# Shaping a minibinder against a scallop protein

The starting design is a 94-residue minibinder that sets its strands and loops against a largely helix-and-loop patch of its target, metallo-beta-lactamase domain-containing protein 1-like isoform X2 from Pecten maximus.

Target: MYEVIILKEGYSQTEGPGHQKACGTITLLKGPKNIIVDTGNPWDKDLILKGLEDNGILPFEVRFIVGTSALSDKVGNLNLFTGAIQIIAGKIFHHENYYLHAFHQGIPYEIDDDVEVVPTAGHTGSDVSVIVRNTKLGTVAVTGKYVSYVN

Starting design: PREAKTLAELKALKLKETATVDLDGDPVVLERELKPRAAFGISFGGSEISFVAVIDGDEATAYDYDSQDEVLEATVTSLEDFLDVLRRLRARLR

Structure prediction before any mutation:
């Protein structure tokens, strides 16, 4: 059973003409295969590591990294999780090994029986969301801007 | 660092505290990496940490420190079981 833990709540706000402040939400899916959805900005490193420590998880125990997009505020800490399978911008890879998956045909990638990575319309042509079933809160969708509860 | 003679002594280490175990006459250094879960950084021959092992109940999982890949799973219920894990990890360095 997966637990959905928000390590950092994202935000977006306009500061003036042509000037915006933003950061992506960083989500830990604690379960049989630990997953981080979006790795924030480079300066979020200590927040992520502290969040994992508080949840009793070593970085080595994160099995998957999912980037909901390849935007700069989603991919800032991929290097902390080099042992994980990374799913970003329509690519699935581990170290220098890349694996094809038909995201462009709308086909989900199943991490396990309860968790899948689903192509979604978004800021880029390769945006994904993570669907987590059988949580304490029912089915949860993690979309990069926020976490949505389906049940 | 003091020599640990039992698995319980290893599990009593505080975060970042070190102990040694005698592996067939060679000291192996273990550094506590996580609490309350039993996780240890493993150094052979006075070198840097080469592996990390996590013991959950009776199950141990070891990871290569640099690649972070899982390299070993074993049942560990005693120090002798853990010493067998260390032997297998040491063999991977050759």
């Amino acid at each position: 059973m997966y637990e959905v833990i928000i390590l950092k709540e994202g935000y977006s706000q306009t500061e003036g003409p042509g000037h915006q402040k933003a950061c992506g939400t960083i989500t830990l899916l604690k379960g049989p295969k630990n997953i981080i959805v979006d790795t924030g900005n480079p300066w979020d490193k200590d927040l992520i590591l502290k969040g994992l420590e508080d949840n009793g998880i070593l970085p080595f125990e994160v099995r998957f990294i999912v980037g909901t997009s390849a935007l700069s505020d989603k991919v800032g800490n991929l290097n902390l999780f080099t042992g994980a399978i990374q799913i970003i911008a329509g690519k699935i890879f581990h170290h220098e090994n890349y694996y094809l998956h038909a995201f462009h045909q709308g086909i989900p990638y199943e991490i396990d029986d309860d968790v899948e990575v689903v192509p979604t319309a978004g800021h880029t042509g390769s945006d994904v969301s993570v669907i987590v079933r059988n949580t304490k809160l029912g089915t949860v969708a993690v979309t990069g801007k926020y976490v949505s509860y389906v049940n | 660092p003091r020599e640990a003679k039992t698995l319980a002594e290893l599990k009593a280490l505080k975060l970042k505290e070190t102990a040694t175990v005698d592996l067939d006459g060679d000291p192996v250094v273990l550094e506590r990496e996580l609490k309350p879960r039993a996780a240890f950084g493993i150094s052979f021959g006075g070198s840097e940490i080469s592996f990390v092992a996590v013991i959950d109940g009776d199950e141990a999982t070891a990871y290569d420190y640099d690649s972070q890949d899982e390299v070993l799973e074993a049942t560990v219920t005693s120090l002798e079981d853990f010493l067998d894990v260390l032997r297998r990890l040491r063999a991977r360095l050759r």

Binder residues V52, Y63, Y65 and Q68 gather around target F60. Binder L34 and R37 meet the target between G56 and E61, while binder D69 hydrogen-bonds to target H94 and H95. All structures and binding outcomes here are computed predictions, and none comes from an experiment. Each variant makes its changes in the binder, starting from the best design so far.

## 1. D64Q + E70H

Binder D64, on strand 5, grazes target F60, and loop residue E70 has no lasting target contact. The predicted effect is negative. The variant has no reliable placement on the target, and the sparse original contacts do not explain why.

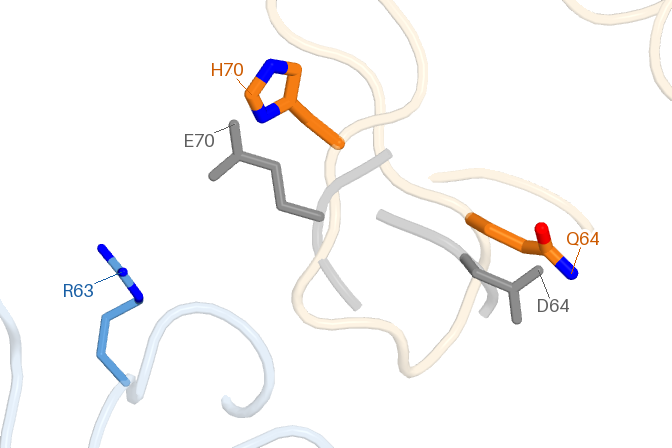
D64Q + E70H near target R63, with old side chains gray, new ones orange and target residues blue. Only one of the repeated predictions is pictured each time, with dashes for its possible hydrogen bonds; the description keeps to bonds found in a majority of the models.

## 2. L34P

Binder L34 sits in a loop and rests against target G56 and L58. Proline here is expected to hurt, and the binding position becomes uncertain. It probably lacks the reach to replace leucine's packing, and its ring may also distort the loop.

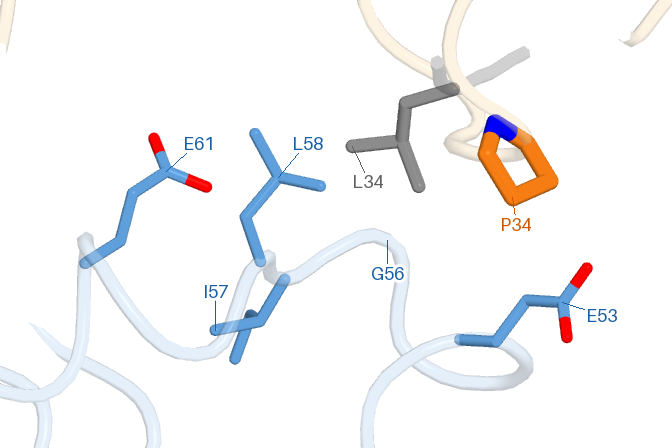
L34P overlaid on the earlier pose, with target E53, G56, I57, L58 and E61.

## 3. L15H + D66L

Both binder positions lie in loops, L15 brushing target E53 and D66 brushing target T82. Together the changes have a negative predicted effect. No dependable complex emerges, and such light contacts give little basis for blaming either change.

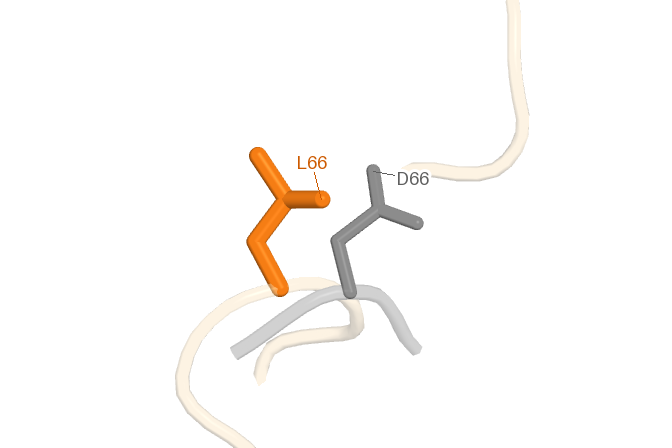
D66L, with no target residue near enough to draw.

## 4. D64P + Q68E

Binder D64 only skims target F60. Binder Q68, in a loop, lies against that ring and hydrogen-bonds to the target backbone at L80, T82 and G83. The pair is expected to hurt greatly, leaving no clear binding mode. Glutamate lacks glutamine's hydrogen-bond donor, and proline can disrupt a strand, so either could be responsible.

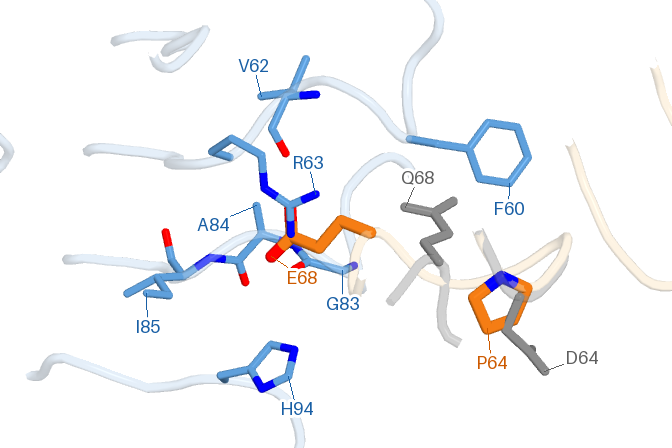
D64P + Q68E overlaid on the earlier pose, with target residues including F60, G83 and H94.

## 5. R37K

From its loop, binder R37 hydrogen-bonds to the backbone of target G56 and forms a salt bridge with target E61. The predicted effect is positive, and R37K is carried forward.

Lysine keeps both interactions. Elsewhere, binder V54 now meets target E61, the backbone of binder S67 hydrogen-bonds to target T82, and binder D56 no longer holds its negative charge near target E61. The smaller cation may let the binder settle into a closer fit with less repulsion.

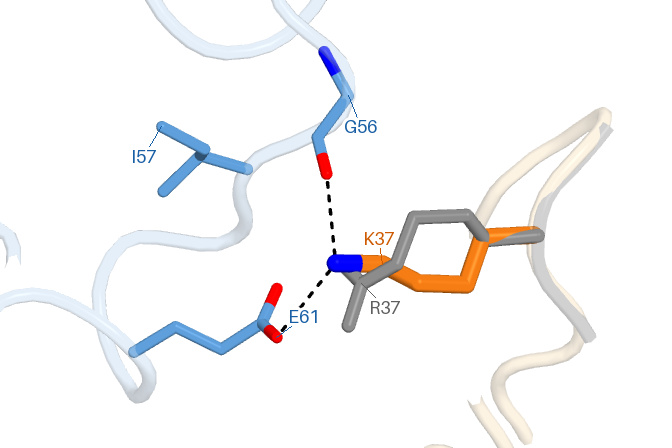
R37K with target G56, I57 and E61.

## 6. R32G + S67T

Binder R32, on strand 2, makes no sustained target contact, while loop residue S67 bonds through its backbone to target T82. This variant has a strongly negative predicted effect and cannot be placed with confidence. Glycine may loosen the strand, or branched threonine may bend the loop away from its partner.

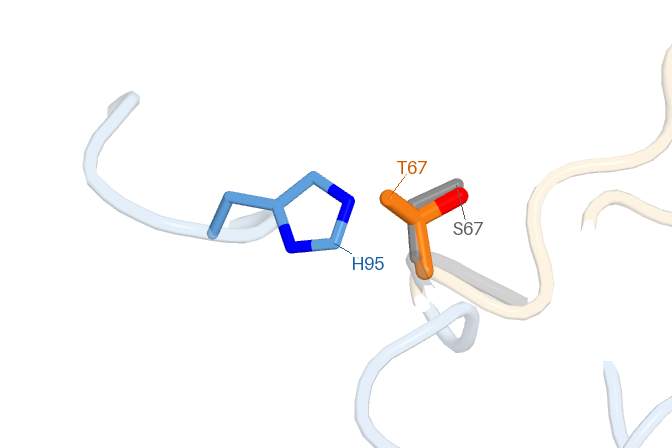
S67T overlaid on the earlier pose, beside target H95.

## 7. L34K + V54F

Binder L34 covers target G56 and L58, and V54 on strand 4 leans on target E61. These changes are expected to hurt badly. No trustworthy new contacts can be assigned. Lysine plausibly suits the nonpolar patch poorly, while phenylalanine may be too large for valine's space.

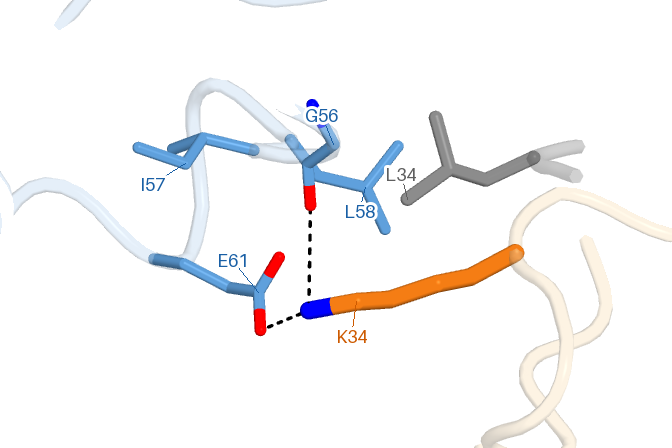
L34K with target G56, I57, L58 and E61.

## 8. E33M + S67A

Binder loop residue E33 lightly touches target L58, and S67 supplies the backbone bond to target T82. The predicted effect is roughly neutral, so the best design so far still carries only R37K.

Methionine makes the same faint contact, and alanine keeps the hydrogen bond. The serine hydroxyl seems dispensable, as fits a bond made by the main chain.

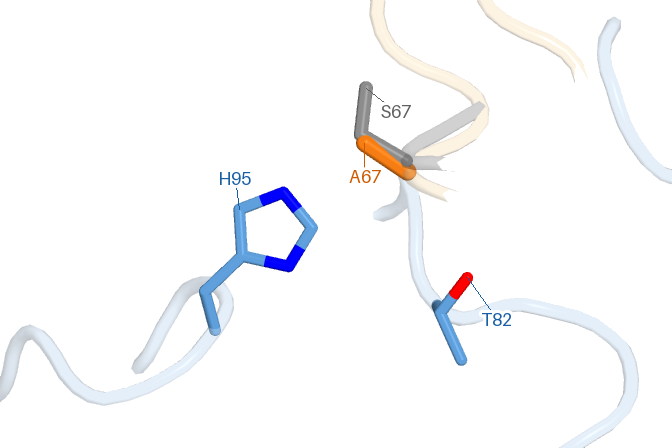
S67A with target T82 and H95.

## 9. L34S + Q68G

Binder L34 lies on target G56 and L58, while Q68 spans target F60 and the backbone at L80, T82 and G83. A large negative effect is predicted, with no settled arrangement of the complex. Both replacements are much smaller, so they probably remove support at two separate sites.

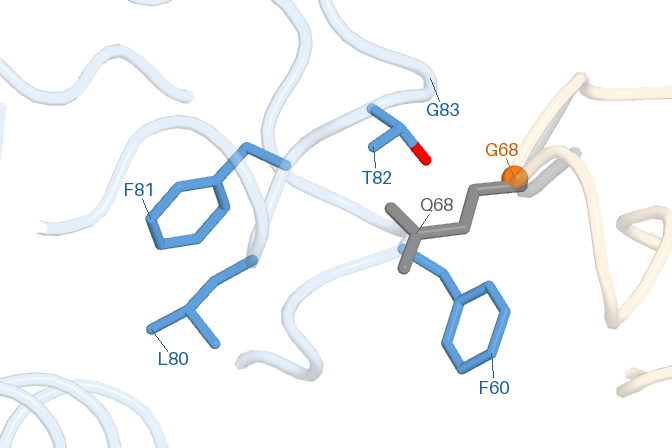
Q68G overlaid on the earlier pose, with target F60 and L80 through G83.

## 10. Y63F + Q68N

Binder Y63, on strand 5, presses against target F60 and E61, and Q68 contacts target F60 and the backbone around T82. The combination is expected to hurt severely, and its placement is unresolved.

Both changes look conservative. Yet asparagine's amide may fall short of the target backbone, and phenylalanine gives up a hydroxyl that could matter near target E61.

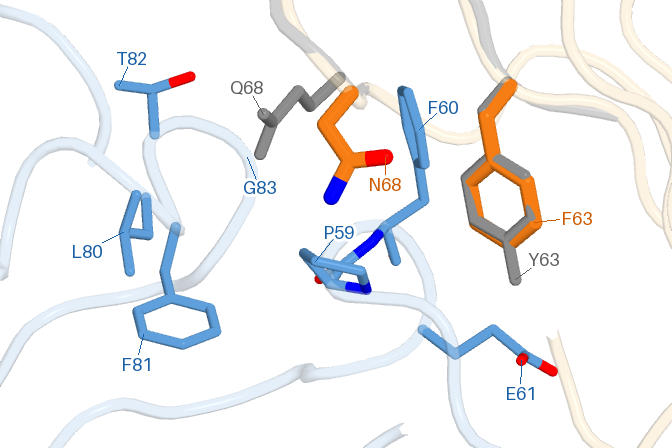
Y63F + Q68N overlaid on the earlier pose, with target P59 through E61 and L80 through G83.

## 11. S67R + Q68N

Binder S67 and Q68 both hydrogen-bond to target T82, and Q68 also reaches target F60, L80 and G83. The predicted effect is strongly negative, without a reliable bound structure. The recurrence of Q68N suggests that amide reach matters, although bulky arginine could disturb the loop too.

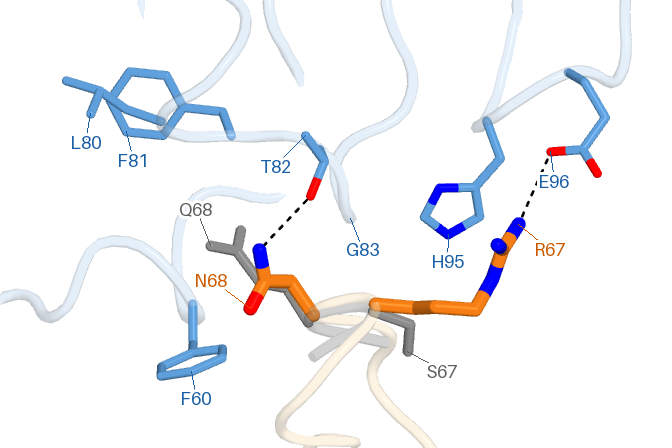
S67R + Q68N with target F60, L80 through G83, H95 and E96.

## 12. E33W + R88E

Binder E33 grazes target L58, and R88, on helix 2, has no regular target partner. The pair is expected to help, and both changes join R37K in the best design so far.

W33 lightly touches target L58 and F60, while E88 still has no steady contact. A broad ring may suit this hydrophobic edge better than glutamate or methionine. The contacts are faint, however, and the charge reversal may contribute.

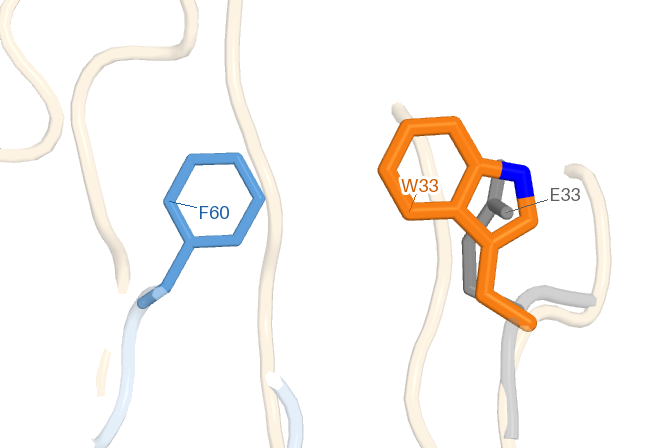
E33W beside target F60.

## 13. L15P + D66E

Binder L15 has a glancing contact with target E53, as D66 does with target T82. Here the predicted effect is negative. Neither new residue maintains a target contact. Those losses are small, so altered loop shapes may be part of the cause.

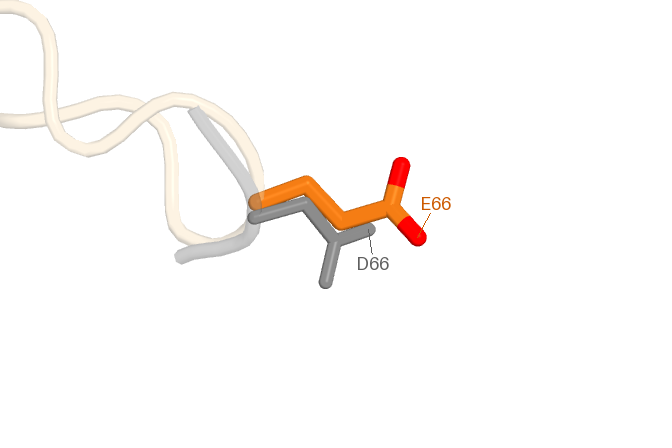
D66E, with no target residue within drawing range.

## 14. L34N + Q68F

Binder L34 rests on target G56 and L58. Q68 lies against target F60, its hydrogen bonds now going to the target backbone at L80 and T82. The variant is expected to hurt considerably and yields no convincing placement. Asparagine probably makes a poor nonpolar partner, and a phenyl ring cannot supply glutamine's hydrogen bonds.

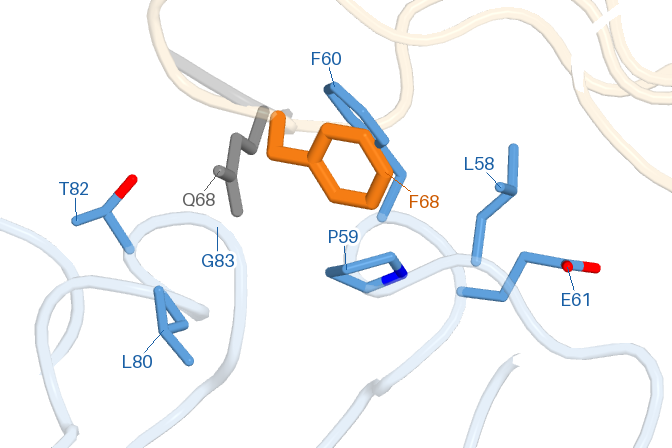
Q68F overlaid on the earlier pose, with target residues including F60, L80, T82 and G83.

## 15. K37E + Y63N

Binder K37 bonds to the backbone of target G56 and pairs with target E61, while Y63 lies across target F60 and E61. The predicted effect is large and negative, and the bound geometry is uncertain. Glutamate would likely repel target E61, and asparagine removes an aromatic packing surface.

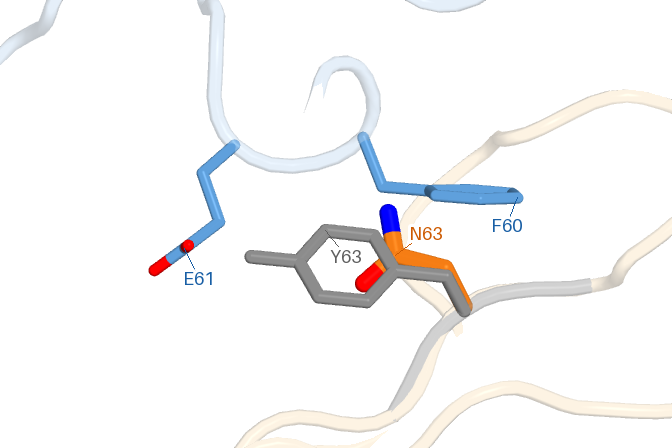
Y63N overlaid on the earlier pose, with target F60 and E61.

## 16. L15K + P36V

Binder L15 just reaches target E53, and loop residue P36 has no persistent target contact. These changes are expected to help, and both are kept.

K15 forms a salt bridge with target E53, V36 brushes target G56, and binder W33 now sits firmly against target L58. The charge pair is a plausible source of the gain, though removing proline may also let the loop carrying W33 fit better.

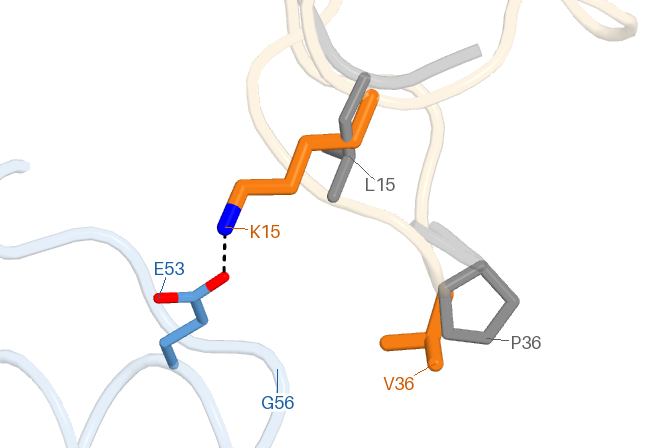
L15K + P36V with target E53 and G56.

## What this target wants from a binder

The best design overall is variant 16, carrying L15K + E33W + P36V + R37K + R88E. Its predicted binding is far better than the starting design's, and its interface is modelled with confidence.

Final design: PREAKTLAELKALKKKETATVDLDGDPVVLERWLKVKAAFGISFGGSEISFVAVIDGDEATAYDYDSQDEVLEATVTSLEDFLDVLRELRARLR

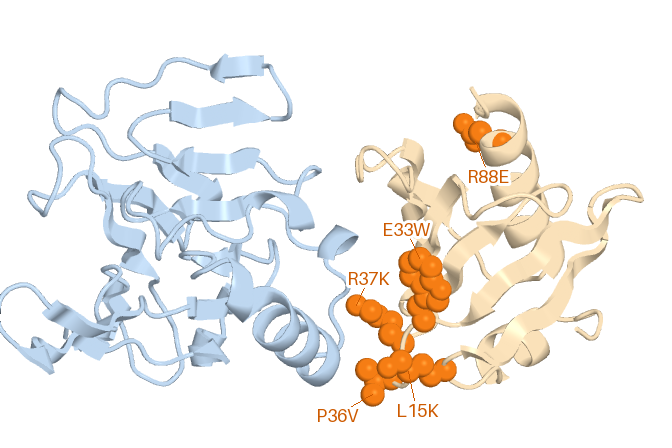
The whole final complex, with the target pale blue, the binder pale orange and side chains that differ from the start as orange spheres.

The predictions favor nonpolar and aromatic cover for two target residues. Target F60 is met by binder W33, V52, Y63 and Y65, and target L58 by binder W33, L34 and A39. They also favor glutamine at binder position 68, where it both touches target F60 and bonds to the target backbone. Every variant replacing binder L34 or Q68 fares worse, although Q68 is never changed alone.

Around this center, the favored design pairs binder K37 with target E61 and binder K15 with target E53. Only R37K has its predicted benefit isolated. Compact binder V54 also meets target E61, and binder D69, never varied, bonds to target H94 and H95. Binder position 67 holds target T82 through its backbone with either serine or alanine.

The predictions argue against proline at binder position 34. With less certainty, because the changes come in pairs, they also discourage polar residues at 34, an acid at 37, extra bulk at 54 or 67, loss of tyrosine at 63, and a shorter, acidic or aromatic side chain at 68.